The target is the inhibitor of vertebrate lysozyme from Escherichia coli.

Target sequence: QDDLTISSLAKGETTKAAFNQMVQGHKLPAWVMKGGTYTPAQTVTLGDETYQVMSACKPHDCGSQRIAVMWSEKSNQMTGLFSTIDEKTSQEKLTWLNVNDALSIDGKTVLFAALTGSLENHPDGFNFK

Starting nanobody, numbered sequentially along the chain: EVQLVESGGGLVQPGGSLTLSCAASGSIFDIDFMAWYRQAPGKKRELVAGITSGGRTLYMDSVKGRFTISRDNAKNSVYLQMNSLRAEDTAVYYCAAIQFGEEGEAYWGQGTLVTVSS

In silico complex, binder last:
């Protein structure tokens, strides 16, 4: 349990309060807290601030539910994006977590890139000034 | 229902050019970000270029200087001018339209194939 993951942020002594604040008011499925299928965290620098960016998906159903989280180790600021895809319509609905006051257009772009695999494919391509 | 429809794909020789177009059907409001993604065989779908409603653009390093994204907000359309095409650009190209906000949707097109081959 030493990996930096969304689940580890949710349970961590120094991060759980920020995680709980990020998800407050939203009904996220239980797999988010238990840990889904995840990728290694990626470091992204936006302006002068460095973030850890993590993603995970619903076990055995990665195409239907996914989450990305962006965490500043320095400020302990935490933002996220939860995605569901309707099986019948293929429409993707997005729930943005704690982003209105905390995250630029560049940061929102990074969160979406983490969901789609673009960040994994281009780990140095999202360091926006 | 809202649909994104791509056009402009095809076969082109290395060094050639193509213009991809994407138009939304139906009513889409408050689209903050439009983008082109591509997926080559055996690879995950990846961002190529994006553009905000305010006109700010971003490009992946592999296409900078060769591709230009633009959008027409009145028509809910996005374009990708692709110049100096390489074999590595061969992929299915998808248009995406994304609402940034507390809750929103991401809309995806069906894709248009670009093949760069002699």
């Amino acid at each position: 349990q030493d990996d930096l993951t969304i689940s580890s942020l949710a349970k961590g002594e120094t991060t759980k309060a920020a995680f709980n604040q990020m998800v407050q008011g939203h009904k996220l499925p239980a797999w988010v807290m238990k840990g889904g299928t995840y990728t290694p965290a990626q470091t992204v620098t936006l302006g002068d601030e460095t973030y850890q960016v993590m993603s995970a998906c619903k076990p055995h159903d990665c195409g239907s539910q996914r989450i990305a989280v962006m965490w500043s180790e320095k400020s302990n600021q935490m933002t996220g994006l939860f995605s569901t895809i309707d099986e019948k319509t293929s429409q993707e609905k997005l729930t943005w977590l704690n982003v209105n006051d905390a995250l630029s257009i560049d940061g929102k772009t990074v969160l979406f890139a983490a969901l789609t695999g673009s960040l994994e494919n281009h780990p140095d391509g999202f360091n926006f000034k | 229902e809202v649909q994104l429809v791509e056009s402009g794909g095809g076969l082109v020789q290395p060094g050639g050019s193509l213009t991809l177009s994407c138009a939304a059907s139906g009513s889409i409001f408050d689209i903050d970000f439009m983008a082109w993604y591509r997926q080559a065989p055996g690879k995950k779908r990846e961002l190529v270029a994006g553009i905000t409603s305010g006109g700010r653009t971003l490009y992946m390093d592999s296409v900078k200087g060769r591709f230009t994204i633009s959008r027409d907000n009145a028509k809910n359309s996005v374009y990708l001018q692709m110049n100096s095409l390489r074999a590595e650009d061969t992929a299915v190209y998808y248009c995406a339209a994304i609402q940034f906000g507390e809750e929103g949707e991401a809309y995806w097109g069906q894709g248009t194939l670009v093949t760069v081959s002699s």

Every structure here is computed, and every effect comes from comparing predicted interfaces, not from measurement.

## Design 1: E105P

In the starting nanobody, the initial reference, Glu105 of CDR3 rests against the target's Lys93. With proline there, the design comes out behind in the prediction. No reliable pose emerges, but proline may distort a stretch whose flanking residues, Gly104 and Ala106, hydrogen-bond to the backbone of a target strand.

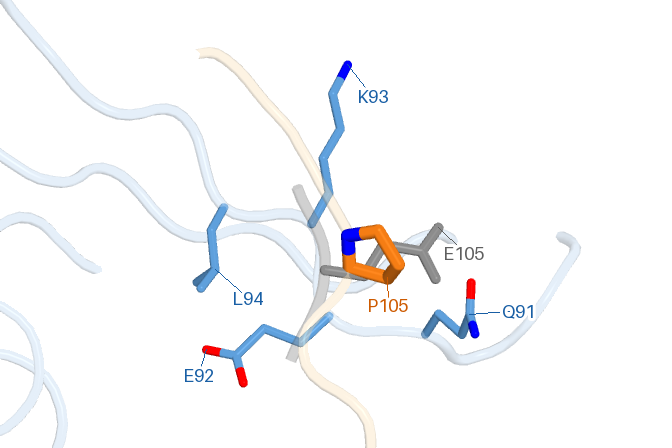
E105P beside target Gln91, Glu92, Lys93 and Leu94, with the old side chain gray, the new one orange and target residues blue. Only one of the repeated predictions is pictured each time, with dashes for its possible hydrogen bonds; the text follows the consensus of the predictions, so the two can differ.

## Design 2: E105K

The same glutamate becomes lysine, reversing the charge next to target Lys93. This design is expected to be a weaker binder. Lys105 only grazes the strand, perhaps repelled by Lys93. Some contacts form elsewhere, but binder Lys44 loses its salt bridge to target Glu120.

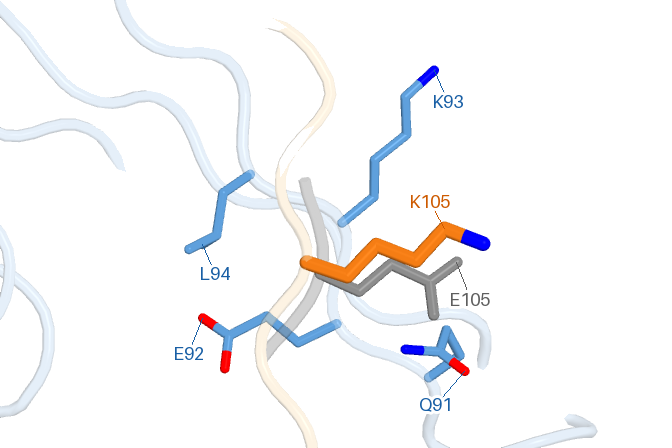
E105K with the target strand from Gln91 to Leu94.

## Design 3: R56T

Threonine replaces Arg56 of CDR2, which forms a salt bridge with target Asp106. The prediction puts this swap behind the reference. Thr56 finds no lasting partner, probably because a short, neutral side chain supplies neither the reach nor the charge of arginine.

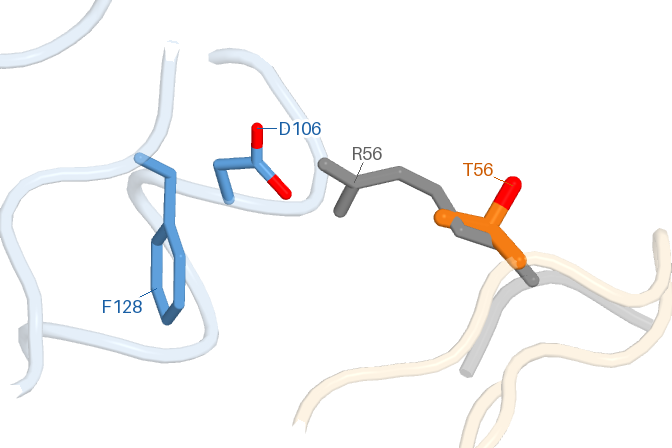
R56T with target Asp106 and Phe128.

## Design 4: E105Q

Binder Glu105, against target Lys93, becomes the similarly sized but neutral glutamine. The design comes out level in the prediction, and the swap is not kept. Gln105 lies against target Gln91 and hydrogen-bonds to it, apparently trading one contact for another of similar worth.

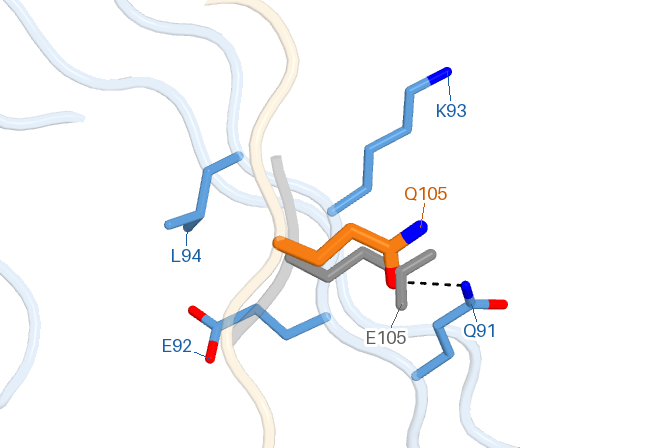
E105Q beside target residues Gln91 to Leu94.

## Design 5: E102A

Glu102 of CDR3, whose backbone bonds to that of target Trp96, is trimmed to alanine. Predicted binding is about the same, so the reference stands. Ala102 makes the same hydrogen bond, which suggests that the main chain does the work here.

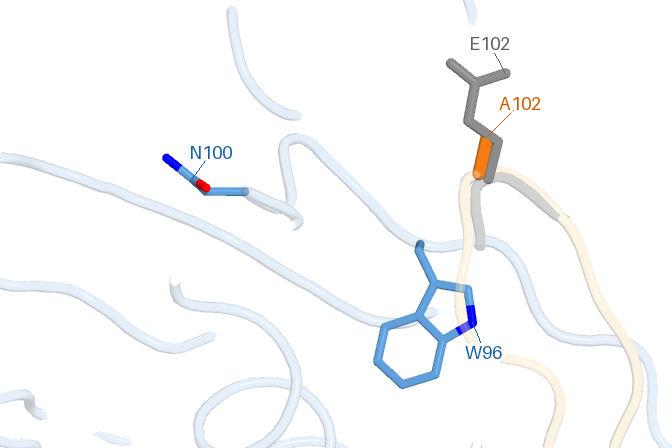
E102A with target Trp96 and Asn100.

## Design 6: F100N

Phe100 of CDR3 nestles against target Trp96, Ile105 and Lys108. Swapping it for asparagine is expected to give a weaker binder. The pose is too uncertain to read contacts from, though a polar amide may be poorly suited to this largely nonpolar patch.

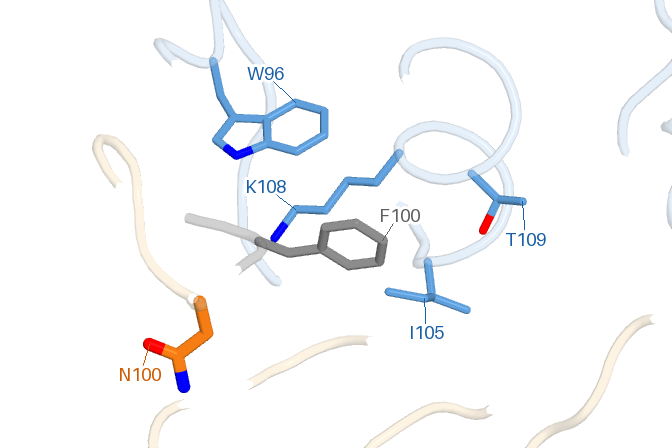
F100N among target Trp96, Ile105, Lys108 and Thr109.

## Design 7: E105Y

Tyrosine takes the place of binder Glu105 beside target Lys93. The design comes out ahead in the prediction and becomes the reference. Tyr105 lies against both Gln91 and Lys93 of the target, its broad ring plausibly covering two side chains that project from the same face of the strand.

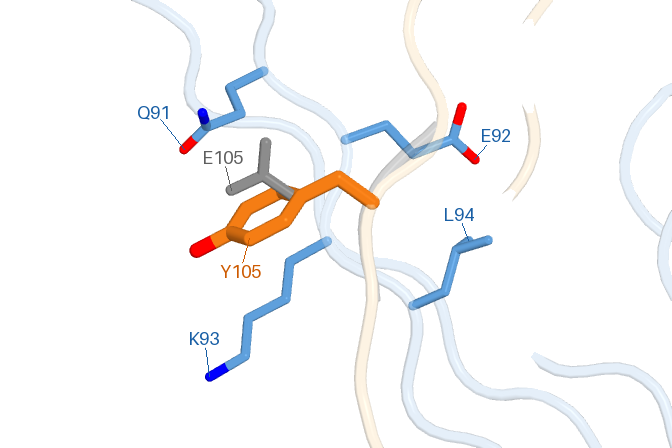
E105Y alongside target Gln91, Glu92, Lys93 and Leu94.

## Design 8: R56T/Q99R

Two binder residues change: Arg56, paired with target Asp106, and Gln99 of CDR3, which has a backbone hydrogen bond to target Trp96. The result is expected to be a far weaker binder.

Thr56 makes no stable contact, Arg99 only brushes target Leu94 and Trp96, and binder Glu102 loses its backbone bond to Trp96. R56T was already unfavorable alone, and disturbed strand pairing may add to the cost, but Q99R is not tested separately.

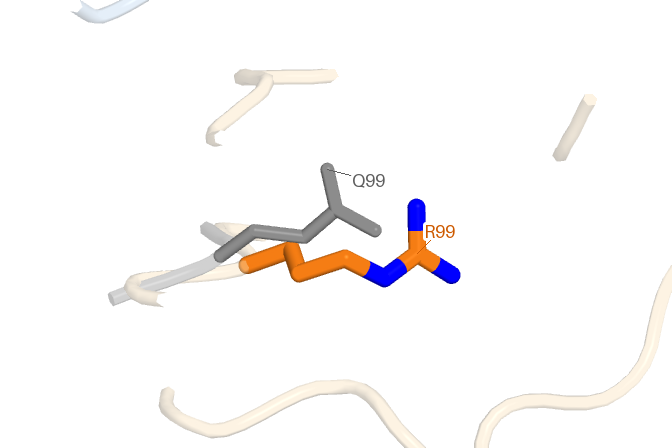
Q99R, with no target residue near enough to be drawn.

## Design 9: Y105G

Glycine removes the ring of binder Tyr105 from target Gln91 and Lys93. This design falls far behind in the prediction. It has no trustworthy pose, so any reason is tentative: glycine gives up the side-chain contact and may also loosen the backbone where CDR3 pairs with the target.

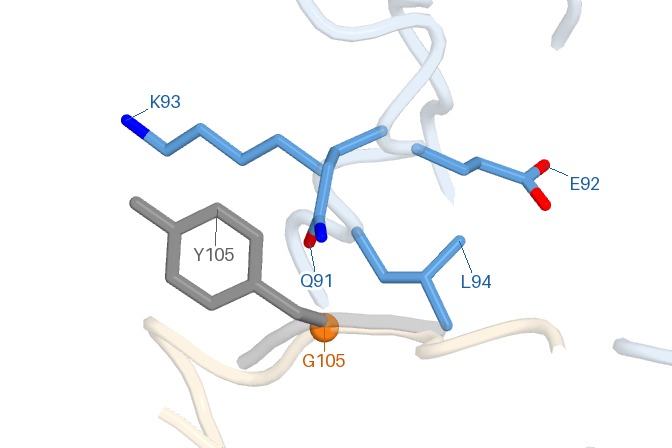
Y105G beside the target strand from Gln91 to Leu94.

## Design 10: F33Y

Phe33 of CDR1, in only glancing contact with target Thr109, gains a hydroxyl. The design is expected to be a stronger binder and takes over as the reference. Tyr33 settles against Thr109 and Phe112 on the target's helix, where its extra reach and polar tip may suit the threonine.

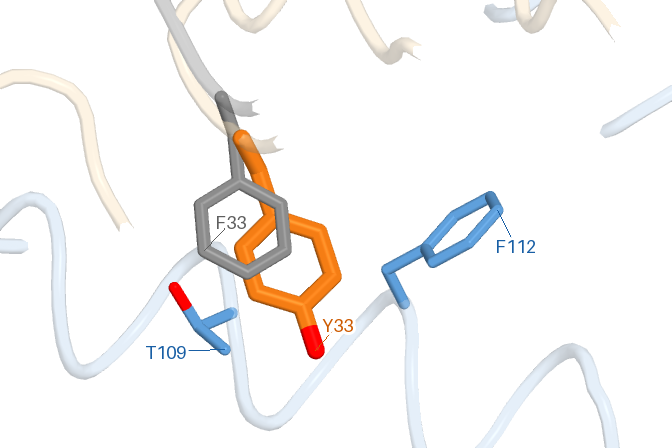
F33Y with target Thr109 and Phe112.

## Design 11: F100A

Binder Phe100, now touching target Trp96, Ile105, Lys108 and Thr109, is cut back to alanine. The prediction shows no clear change, and phenylalanine stays.

Ala100 has no persistent contact, but binder Asp32 now meets target Ile105 and forms a salt bridge with Lys108, which may compensate. The ring is thus dispensable in this background, and its loss alone may not explain the asparagine result.

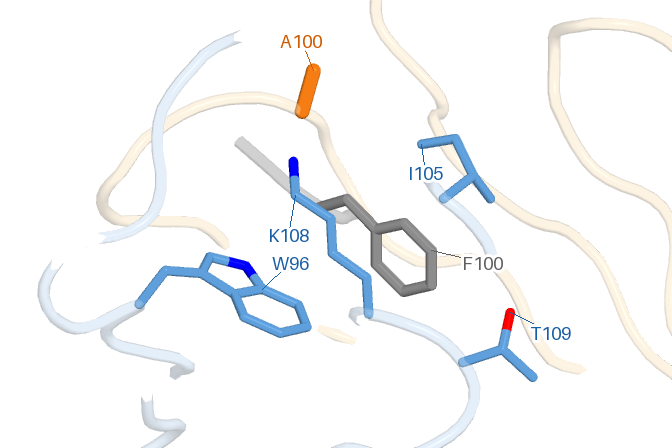
F100A among target Trp96, Ile105, Lys108 and Thr109.

## Design 12: S53F

Ser53 of CDR2, which just skims target Ile105, becomes phenylalanine. The design ties with the reference in the prediction and is set aside. The ring finds no stable contact with the target, so it probably adds little buried surface.

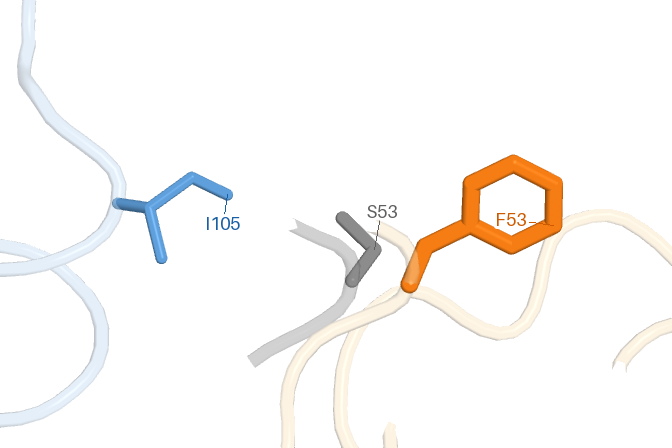
S53F near target Ile105.

## Design 13: Y105H

Histidine replaces binder Tyr105 over target Gln91 and Lys93. Expected binding is much the same, and tyrosine is retained. His105 still leans on Lys93, while binder Glu1 hydrogen-bonds to Gln91. A smaller ring seems sufficient in this arrangement.

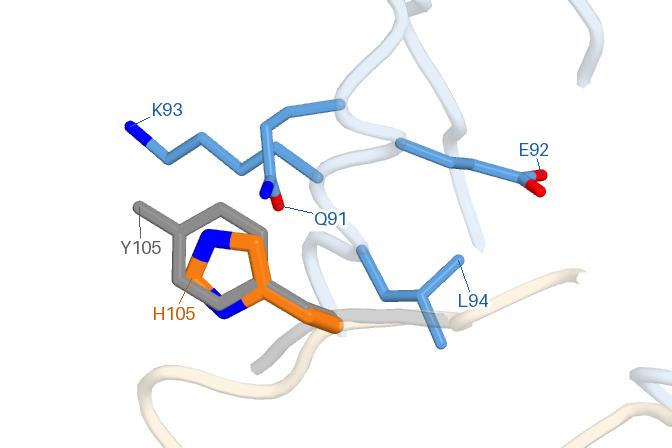
Y105H with target residues Gln91 to Leu94.

## Design 14: S53K/Y105N

Binder Ser53, at the edge of target Ile105, becomes lysine, while Tyr105, on target Gln91 and Lys93, becomes asparagine. Together they come out behind in the prediction. Lys53 has no regular partner, and Asn105 makes only faint contact with the strand. Lost packing at position 105 is a plausible cause, though the two swaps are not separated.

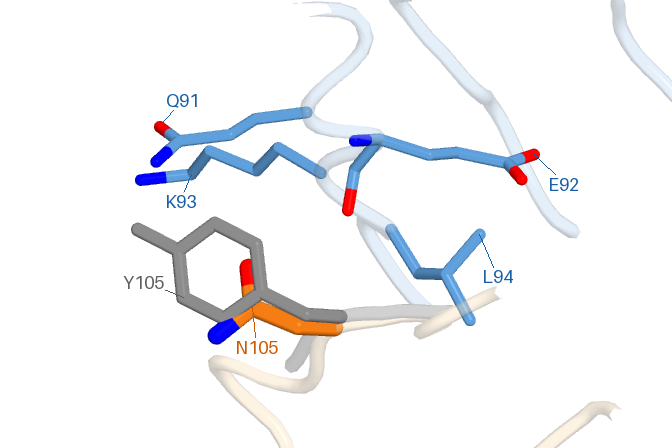
Y105N beside target Gln91, Glu92, Lys93 and Leu94.

## Design 15: Y33E

Binder Tyr33, resting on target Thr109 and Phe112, is swapped for glutamate. A stronger binder is expected, and this design becomes the reference.

Glu33 gives up Phe112 but stays against Thr109 and hydrogen-bonds to it. In the framework, Tyr37 gains contact with target Ala113 and Thr116, and Lys44 with target Gly117. The progression from phenylalanine through tyrosine to glutamate suggests that a polar partner for Thr109 matters more than a ring.

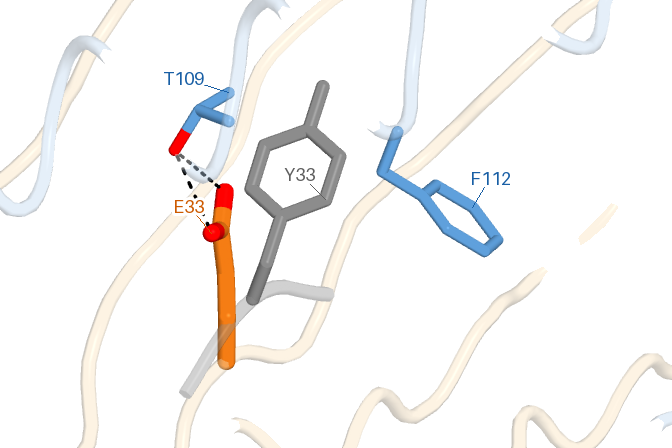
Y33E with target Thr109 and Phe112.

## Design 16: D30G/L58V

Asp30 of CDR1, which has no consistent target contact, becomes glycine. Leu58 of CDR2, touching target Asp106, Thr109 and Phe128, becomes valine. The pair comes out ahead in the prediction, and both swaps enter the reference.

Gly30 remains unengaged, and Val58 keeps only Phe128. Elsewhere, binder Arg45 gains a backbone bond to target Gly117, Met60 reaches target Phe128, and Glu103 hydrogen-bonds to target Thr95. The nanobody may sit a little differently, but the local contacts do not explain the gain, and neither swap can be credited alone.

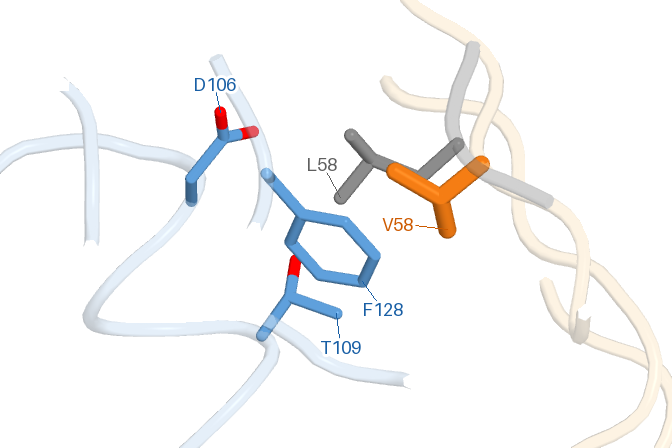
L58V with target Asp106, Thr109 and Phe128.

## Design 17: G101H/Y105S

In CDR3, histidine replaces Gly101, which lightly touches target Trp96 and Asn100, and serine replaces Tyr105 on target Gln91 and Lys93. The prediction is about even, leaving the reference unchanged. His101 only grazes Trp96, while Ser105 hydrogen-bonds to Lys93. That bond may offset the lost ring, although the paired swaps leave this uncertain.

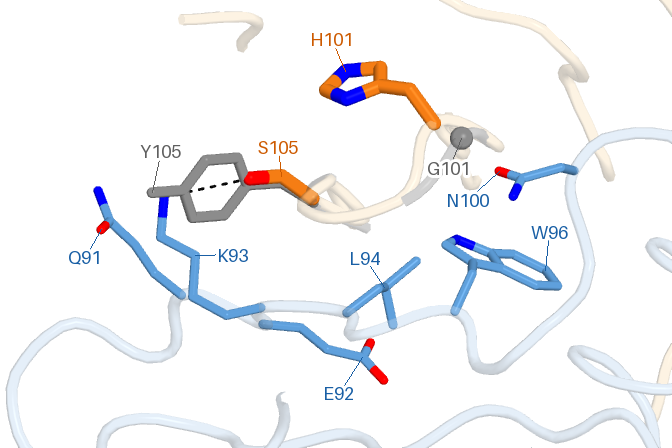
G101H/Y105S with target Gln91 to Leu94, Trp96 and Asn100.

## What the predictions favor

The best overall is design 16, which carries D30G/F33E/L58V/E105Y and is expected to be a far stronger binder than the start. Its interface is modelled with confidence.

Final sequence: EVQLVESGGGLVQPGGSLTLSCAASGSIFGIDEMAWYRQAPGKKRELVAGITSGGRTVYMDSVKGRFTISRDNAKNSVYLQMNSLRAEDTAVYYCAAIQFGEEGYAYWGQGTLVTVSS

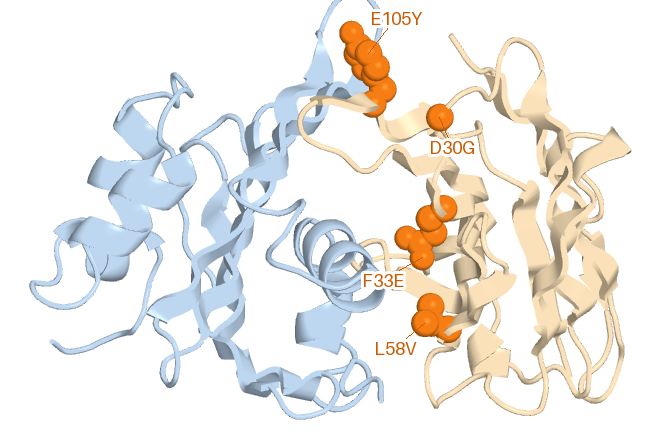
The final complex, with the target pale blue, the binder pale orange and side chains that differ from the start as orange spheres.

The predictions favor a CDR3 that pairs with the target's strand, joining the backbones of binder positions 102, 104 and 106 to target Trp96, Leu94 and Glu92. Binder position 105 does best with a side chain that engages target Lys93: tyrosine, histidine about equally, or possibly serine, seen only alongside G101H.

Along the target's helix, they favor a hydrogen-bonding partner for Thr109 at binder position 33, ideally glutamate among those tried, and arginine at 56 for target Asp106. Binder Tyr37, Ile98, Ala106 and Trp108 supply nonpolar contact around target Phe112. Binder Leu47, Val58 and Met60 cover target Phe126 and Phe128, and Lys44 pairs with target Glu120, although most of these supporting positions are untested.

Alanine at binder position 100 or 102 and phenylalanine at 53 are tolerated without predicted gain. The swaps to avoid are proline, glycine or lysine at 105, asparagine at 100 and threonine at 56, along with the combinations R56T/Q99R and S53K/Y105N.